# Engineering a nanobody against a glyoxalase-like domain-containing protein

The target was a glyoxalase-like domain-containing protein from Streptomyces.

Target sequence: MDISDDGPELAPEWRDAGHNVCGILRGHGVSAVAELFVRAGWRSDSSSWEGYEVQTRWCRVELDPLDRAETLLNGVVDPGRLDVLASLLSRFGVGFVLELYDESGGLLREVTG

Starting nanobody, numbered sequentially along the chain: EVQLVESGGGLVQAGESLRLSCAASGSSWGYYEFGWYRQPPGKQREGVAAINPHIHHAYAESVKGRFAISKANAKNTVYLQMNSLRPEDTAVYYCKVNHFLGWYWGQGTQVTVSS

Backbone model:
């Protein structure tokens, strides 16, 4: 199933930013996770083999399937809004571990739910 | 630009082991996440394993306990140790990296497991 929807795009100040967030999402497969983001008002596009790119003004991530119940998340997030992303995933009923990195690859934060 | 080169595929019998390698070039800073994916004949690509710098490992349920992903940071190389291979593990295996500059894929290496 192809989950695509119009929505806000990443704000210009983040469009050339390097990737700084990764995570493992549990309990849902990639299409279900993408749909939950779309229901929350995020833009969704097919990105790669069976994956989706979801975005809003402060976050753009690729969602990659690992299996039917696990999804990998990678991309860019406004560091000041990592807790907003975590709260959203919690409201989705999605288990998660998110890691935020600085430009040298050092771990800044880890958030679990 | 990052280039990924997979190796270690081949033809083996059920129950045997193989180790796949994915060597990354072109960057002086660390990678955030490596993943192994596979595409069985006539089927959709599926995830196999992933390794993050700080979350360690994630595995697809079908390979848990049989496959192990690891990194050699000094070589910019990621490995997939595949033990107790089964015919259903037959596929082209691809390496993917989430890099500061973007996502990169390897060309794939064939693994064939005969019964």
């Amino acid at each position: 199933m192809d989950i695509s929807d119009d929505g806000p795009e990443l704000a210009p100040e983040w469009r050339d930013a390097g990737h700084n967030v990764c995570g493992i999402l549990r309990g849902h497969g990639v299409s279900a996770v993408a749909e939950l983001f779309v229901r929350a008002g995020w833009r969704s596009d097919s990105s790669s083999w069976e994956g989706y790119e979801v975005q809003t003004r402060w976050c753009r991530v690729e969602l990659d399937p690992l299996d039917r119940a696990e999804t990998l998340l990678n991309g860019v997030v406004d560091p000041g809004r990592l807790d907003v992303l975590a709260s959203l995933l919690s409201r989705f009923g999605v288990g998660f571990v998110l890691e935020l990195y600085d430009e040298s690859g050092g771990l800044l934060r880890e958030v679990t739910g | 630009e990052v280039q990924l080169v997979e190796s270690g595929g081949g033809l083996v019998q059920a129950g045997e082991s193989l180790r796949l390698s994915c060597a990354a070039s072109g960057s002086s800073w660390g990678y955030y996440e490596f993943g192994w994916y596979r595409q069985p004949p006539g089927k959709q690509r599926e995830g196999v394993a992933a390794i993050n710098p700080h979350i360690h490992h994630a595995y697809a349920e079908s390979v848990k306990g049989r496959f192990a992903i690891s990194k050699a940071n000094a070589k910019n190389t990621v490995y997939l140790q595949m033990n107790s291979l089964r015919p259903e593990d037959t596929a082209v295996y691809y390496c993917k990296v989430n890099h500061f500059l973007g996502w990169y894929w390897g060309q794939g290496t064939q693994v064939t497991v005969s019964s």

All structures and binding outcomes described here were computed rather than measured.

## The CDR loops and the target's strands

The first variant changed the binder's H to Y at position 54 and I to M at position 55. When these mutations were modeled, the complex was destabilized. In the parent, H54 of CDR2 had rested against target L107, while I55 had no consistent partner. The variant could not be placed reliably, so neither mutation could be singled out, and the starting design remained the parent.

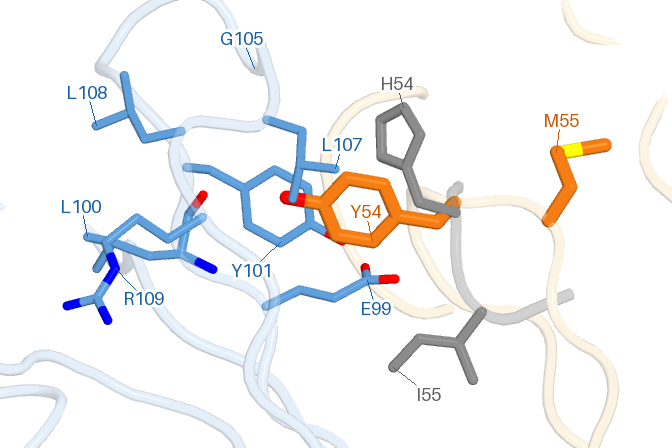
H to Y at position 54 and I to M at position 55, overlaid on the parent's pose near target E99, Y101 and L107, with old side chains gray, new ones orange and target residues blue. Only one of the repeated predictions is pictured each time, with dashes for its possible hydrogen bonds; the text counts only contacts that most of the models share.

The predicted consequence of E to H at position 33 with G to T at position 102 was weakened binding. Binder E33 had hydrogen-bonded to target N74, and binder G102 had grazed target H19. Losing the carboxylate may have removed a useful hydrogen-bond acceptor, but no dependable pose emerged to test that inference. The parent was kept.

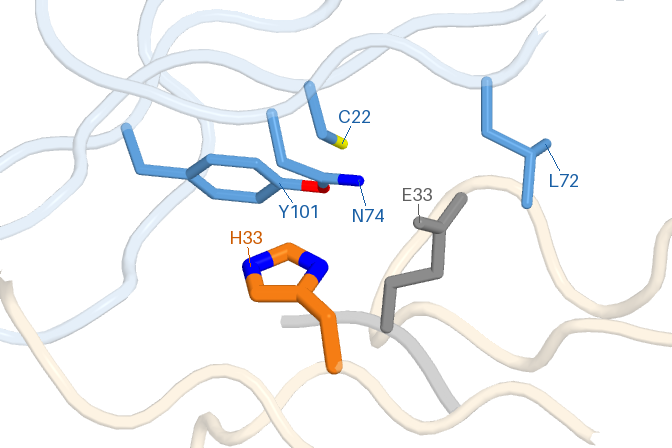
E to H at position 33, with target C22, L72, N74 and Y101.

The variant combining H to T at position 54 and F to P at position 100 was classified by prediction as affinity-reducing. Binder H54 had lain against target L107, while binder F100 had packed against target G18 and shared a backbone hydrogen bond with target H19. The new pose was too uncertain to explain the result, and the variant was set aside.

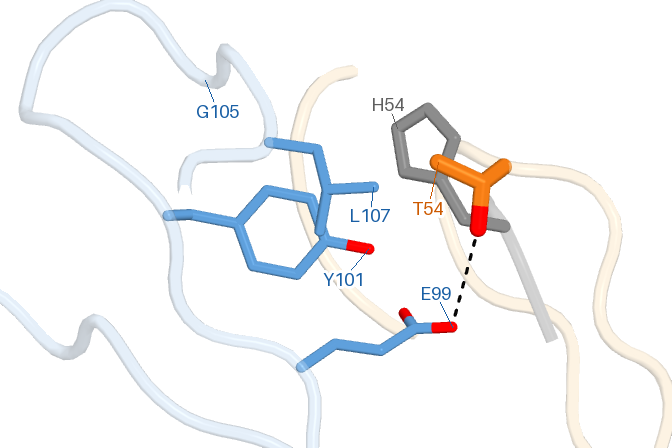
H to T at position 54, with target E99, Y101 and L107.

Next to the parent, the variant with N to L at position 52 and F to P at position 100 was predicted to bind better. Binder N52 had only brushed target C22, I24 and E99, whereas leucine settled against G23, I24 and E99. Target E99 also gained a hydrogen bond with the backbone of binder H54 and packing from binder H56. The proline made only light contact with target G18 and H19. A nonpolar side chain plausibly suited the surface around target I24 better than an amide, although leucine was not tested alone. Both mutations were carried forward.

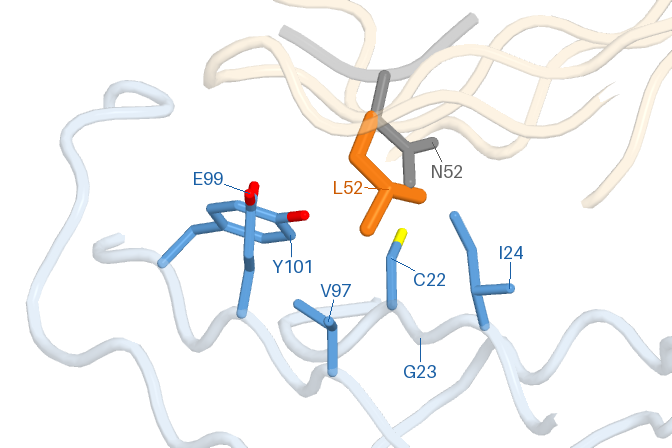
N to L at position 52, with target C22, G23, I24 and E99.

## CDR2 and its CDR1 neighbors

When P to H at position 53 and H to P at position 56 were modeled, the complex was strongly destabilized. Binder P53 had leaned on target Y101, and binder H56 had contacted target V97, E99 and E110, hydrogen-bonding to the last. A proline side chain cannot supply that bond, which may have contributed, but the variant had no trustworthy pose. The parent stayed.

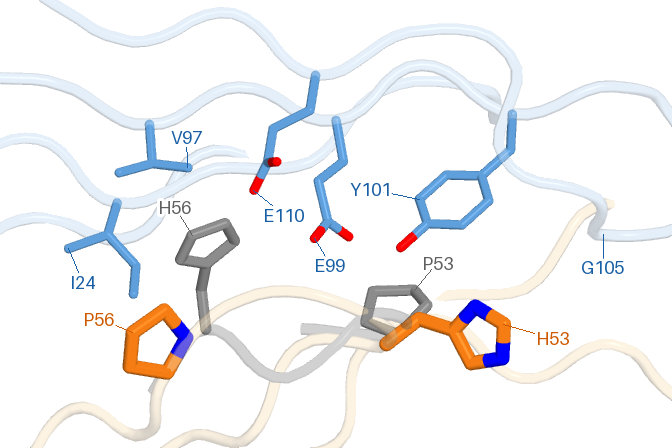
P to H at position 53 and H to P at position 56, with target V97, E99, Y101 and E110.

The computed consequence of Y to Q at position 32 with L to H at position 52 was greatly weakened binding. Binder Y32 had no persistent contact in this parent, but L52 had covered target G23, I24 and E99. A polar ring may have fitted that patch poorly, though the uncertain placement left this unresolved. Neither mutation was retained.

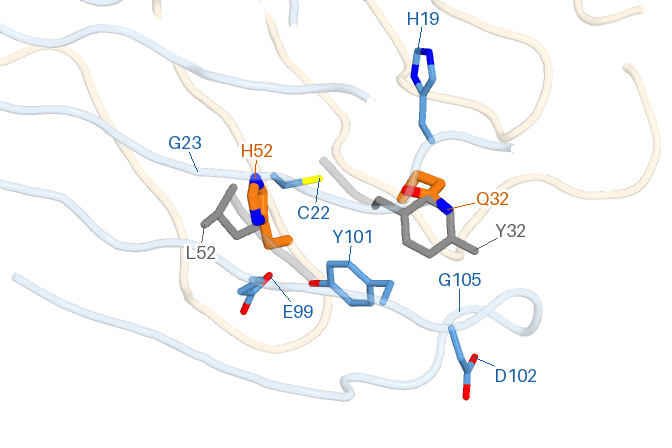
Y to Q at position 32 and L to H at position 52, with target C22, G23, E99 and Y101.

The pairing of W to A at position 29 and H to T at position 54 was predicted to be affinity-enhancing. Position 29 had no steady partner before or after. Binder H54 had spread across target E99, Y101 and L107, bonding to E99 through its backbone; threonine confined its packing and hydrogen bonding to E99. Binder L52 now reached target V97, while binder H56 stopped packing against target E99. A small hydroxyl group can suit a carboxylate, but the same threonine had appeared in a poorer variant, so any benefit probably depended on its surroundings. This pair defined the new parent.

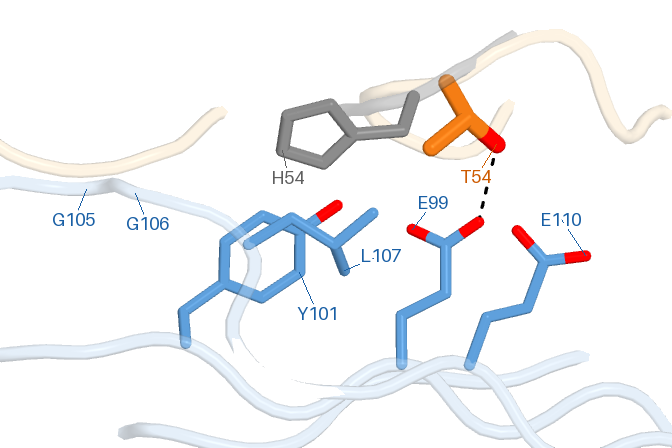
H to T at position 54, with target E99, Y101, L107 and E110.

Compared with that parent, the variant with L to F at position 52 and P to S at position 53 was expected to bind far worse. Phenylalanine kept most of leucine's partners but lost target V97, and serine gave up proline's packing against target C22 and Y101. Binder T54 also lost its hold on target E99, and binder H57 its backbone bond to target R26. The pair seemed to have unsettled CDR2 and was dropped.

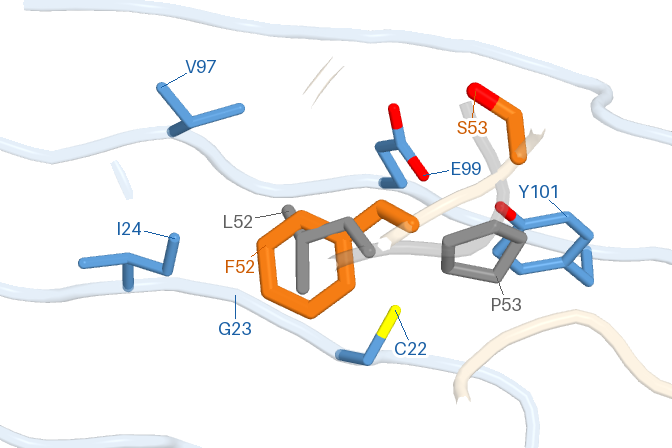
L to F at position 52 and P to S at position 53, with target C22, I24, V97 and Y101.

Modeling Y to F at position 31 with H to V at position 56 gave a destabilized complex. Binder F31 gained packing against target Y101, but valine lost histidine's packing against target V97 and E110 and its hydrogen bond to E110. Backbone bonds to target R26 and H19 also disappeared. A new bond from binder T54 to target E110 apparently did not compensate, and the parent was kept.

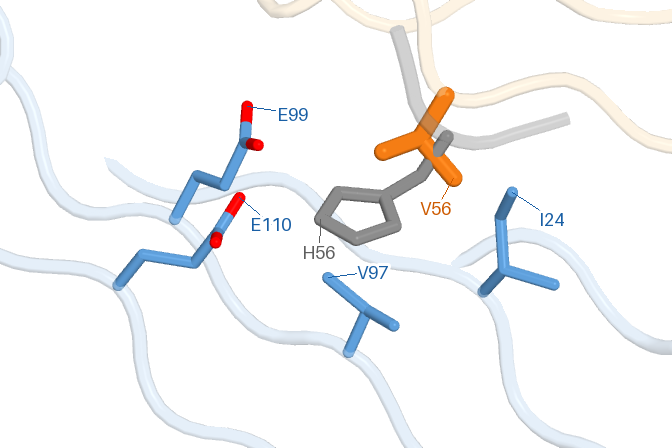
H to V at position 56, with target I24, V97, E99 and E110.

The predicted result of Y to S at position 31 with H to V at position 57 was roughly preserved binding. Neither residue at position 31 engaged the target steadily. Binder H57's backbone bond to target R26 gave way to glancing contact with I24 and R26, and binder L52 slipped off target V97. Those contacts therefore seemed dispensable here, but without a gain the parent stayed.

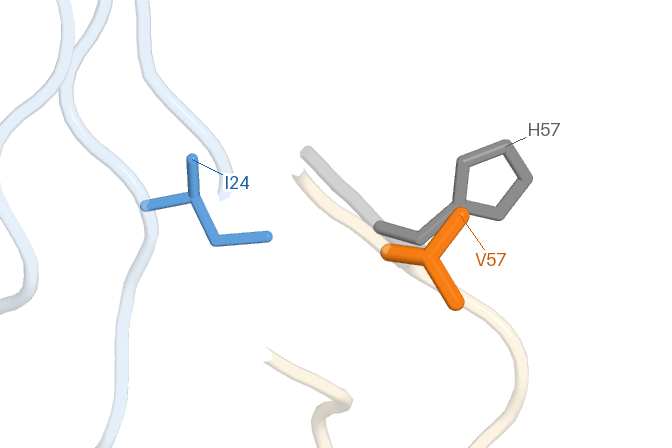
H to V at position 57, beside target I24.

The variant carrying Y to F at position 31 and L to I at position 52 was computed to be affinity-reducing. Position 31 remained without a regular partner. Isoleucine held target C22, I24 and E99 but lost G23 and V97, and binder H99 lost its backbone bond to target H19. Branching nearer the backbone may have fitted less well, although F31, present in another poorer variant, could also have contributed. Both mutations were discarded.

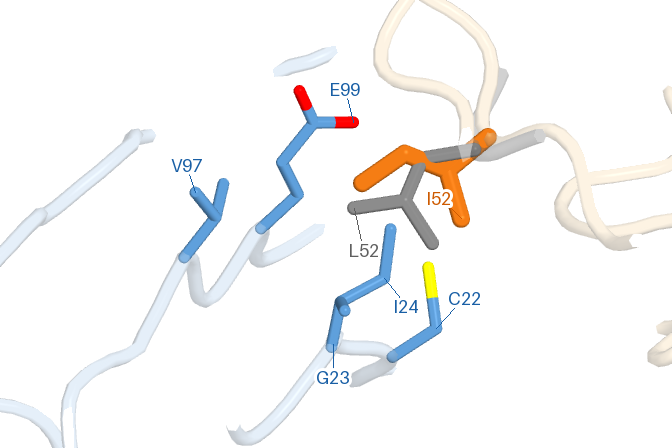
L to I at position 52, with target C22, G23, I24, V97 and E99.

## The CDR3 and CDR2 sides of the interface

Next to the parent, the variant with K to N at position 96 and P to D at position 100 was predicted to bind far worse. Binder K96 had formed a salt bridge with target D64, and binder P100 a backbone hydrogen bond with target H19. Removing a positive charge and adding a negative one probably suited this acidic surface poorly, but no reliable pose supported the inference. The parent was retained.

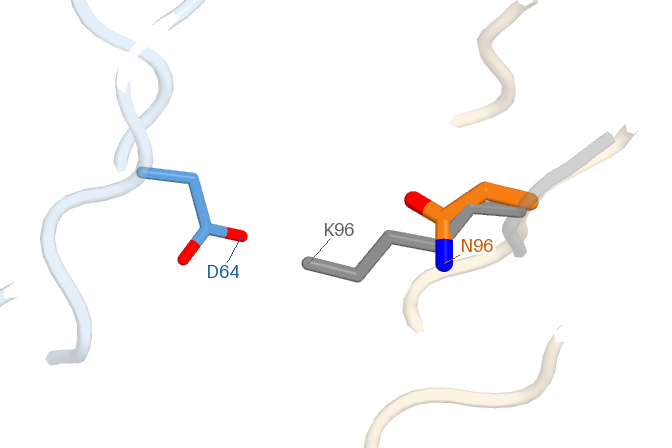
K to N at position 96, overlaid on the parent's pose beside target D64.

When P to I at position 53 was modeled alone, the stability of the complex was essentially unaffected. Isoleucine kept target Y101, lost C22 and made a backbone hydrogen bond to E99, plausibly through the amide hydrogen that proline lacks. Elsewhere, new packing against target G105 and E110 accompanied losses at V97, H19 and W49. The changes appeared to balance, and proline stayed.

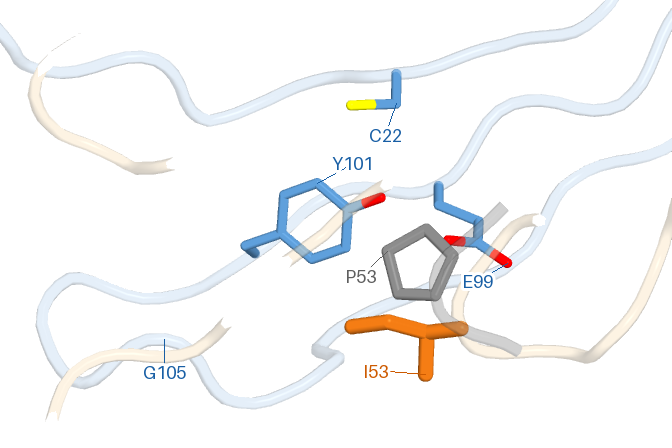
P to I at position 53, with target C22, E99 and Y101.

The expected consequence of T to E at position 54 with A to L at position 58 was much weaker binding. Binder T54 had hydrogen-bonded to target E99, and binder A58 had sat against target I24. Repulsion between glutamates and crowding by leucine were both plausible, but the pose was too doubtful to distinguish them. The parent was unchanged.

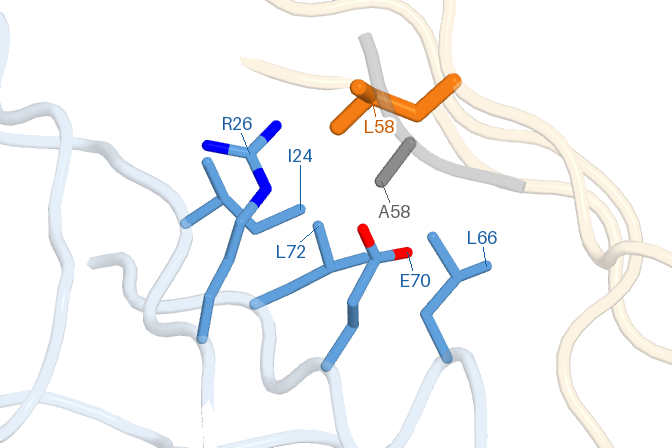
A to L at position 58, with target I24, R26, E70 and L72.

The single mutation Y to H at position 31 was classified by prediction as affinity-neutral. Histidine packed against target Y101, where tyrosine had made no lasting contact. That added contact seemed to be worth little, and the mutation was not carried forward.

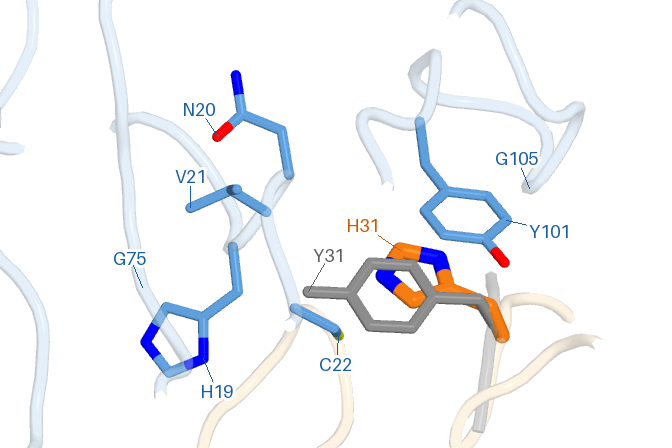
Y to H at position 31, with target H19, C22 and Y101.

Relative to the parent, the variant with N to V at position 98 was predicted to bind better. Asparagine had hydrogen-bonded to target H19 and packed against target N74; valine kept only the packing. Binder H99's backbone bond to target H19 and binder W105's contact with target W49 were also lost, so the contacts did not explain the gain. Valine may have been easier to bury than an amide, or may have steadied the local backbone. This variant became the parent.

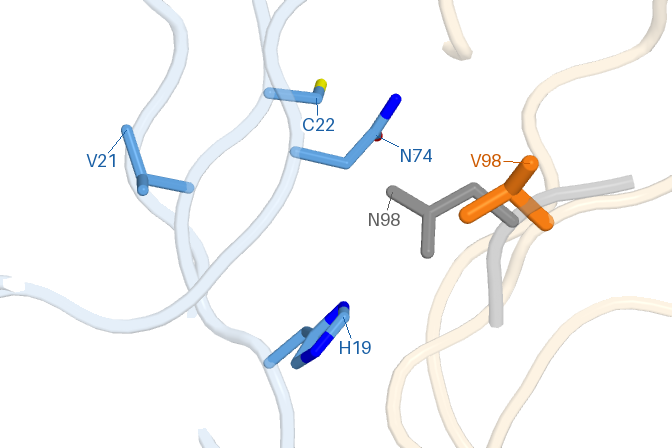
N to V at position 98, with target H19, V21, C22 and N74.

## The CDR1 edge

When Y to I at position 32 and E to S at position 33 were modeled, the complex was severely destabilized. Position 32 had no stable contact in either design. Serine only skimmed target N74, to which glutamate had hydrogen-bonded, and binder A60 lost its packing against target D67. Serine was probably too short to keep the bond, a reading consistent with the earlier decline when E33 was replaced, though neither variant isolated that position. The parent stayed.

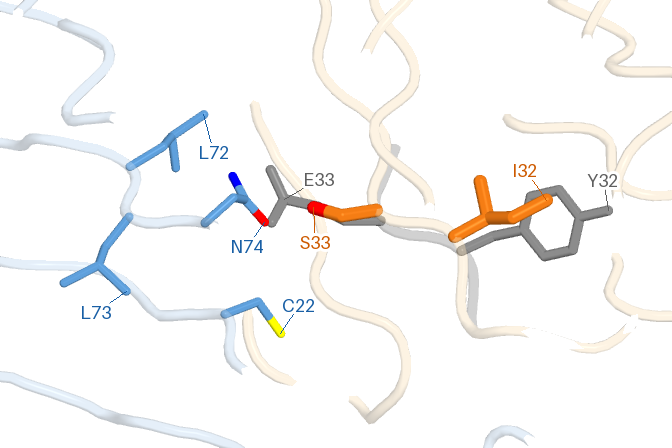
Y to I at position 32 and E to S at position 33, with target C22, L72 and N74.

The modeled consequence of G to N at position 30 with L to E at position 101 was sharply weakened binding. Asparagine packed against target S104 and G105, which glycine had scarcely reached, and bonded to the S104 backbone. Binder position 101 had no steady contact either way. Although binder Y32 gained packing, binder Y31 lost target Y101, and hydrogen bonds from binder E33 and G47 to target N74 and L66, respectively, disappeared. A shift in CDR1 or the added negative charge could have been responsible. The pair was dropped.

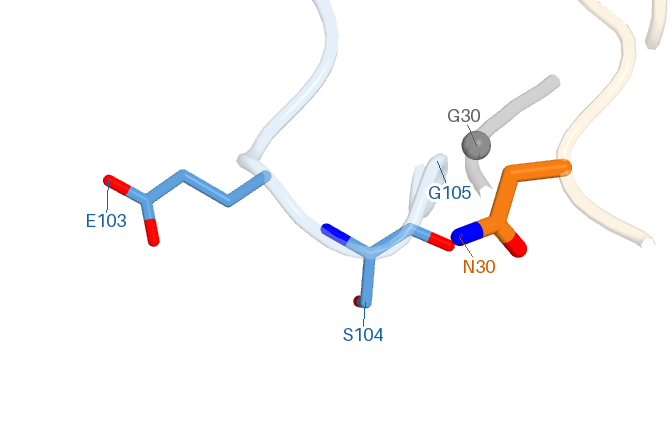
G to N at position 30, with target E103, S104 and G105.

## The whole interface

The best design combined W to A at position 29, N to L at position 52, H to T at position 54, N to V at position 98 and F to P at position 100. It was predicted to bind far better than the starting nanobody, and its interface was modeled with confidence.

Final sequence: EVQLVESGGGLVQAGESLRLSCAASGSSAGYYEFGWYRQPPGKQREGVAAILPTIHHAYAESVKGRFAISKANAKNTVYLQMNSLRPEDTAVYYCKVVHPLGWYWGQGTQVTVSS

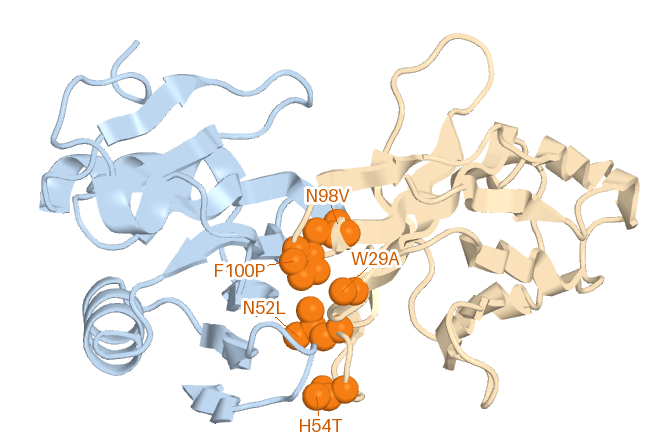
The final complex, with the target pale blue, the binder pale orange and side chains that differ from the start as orange spheres.

The predictions favored a CDR2 that matched both the nonpolar and the acidic parts of the target's strands. Leucine at binder position 52 covered target C22, G23, I24, V97 and E99, and variants bearing histidine, phenylalanine or isoleucine there fared worse, always alongside another mutation. Position 53 accepted nonpolar proline or isoleucine against target Y101. Binder T54 and H56 supplied hydrogen bonds to target E99 and E110, respectively, while the binder's small A58 fitted against target I24 and E70.

Elsewhere, the predictions favored glutamate at binder position 33 and valine at 98 beside target N74, with a positive lysine at 96 opposite target D64. Only the valine's benefit was isolated. Binder P100 met target H19 through its backbone, and binder W103 and the unmutated framework provided further contacts, whereas positions 31 and 57 tolerated some change. The predictions disfavored variants that added acidic residues, altered the fit at position 52 or gained contacts at the rim while giving up the hydrogen bonds to target N74 and L66.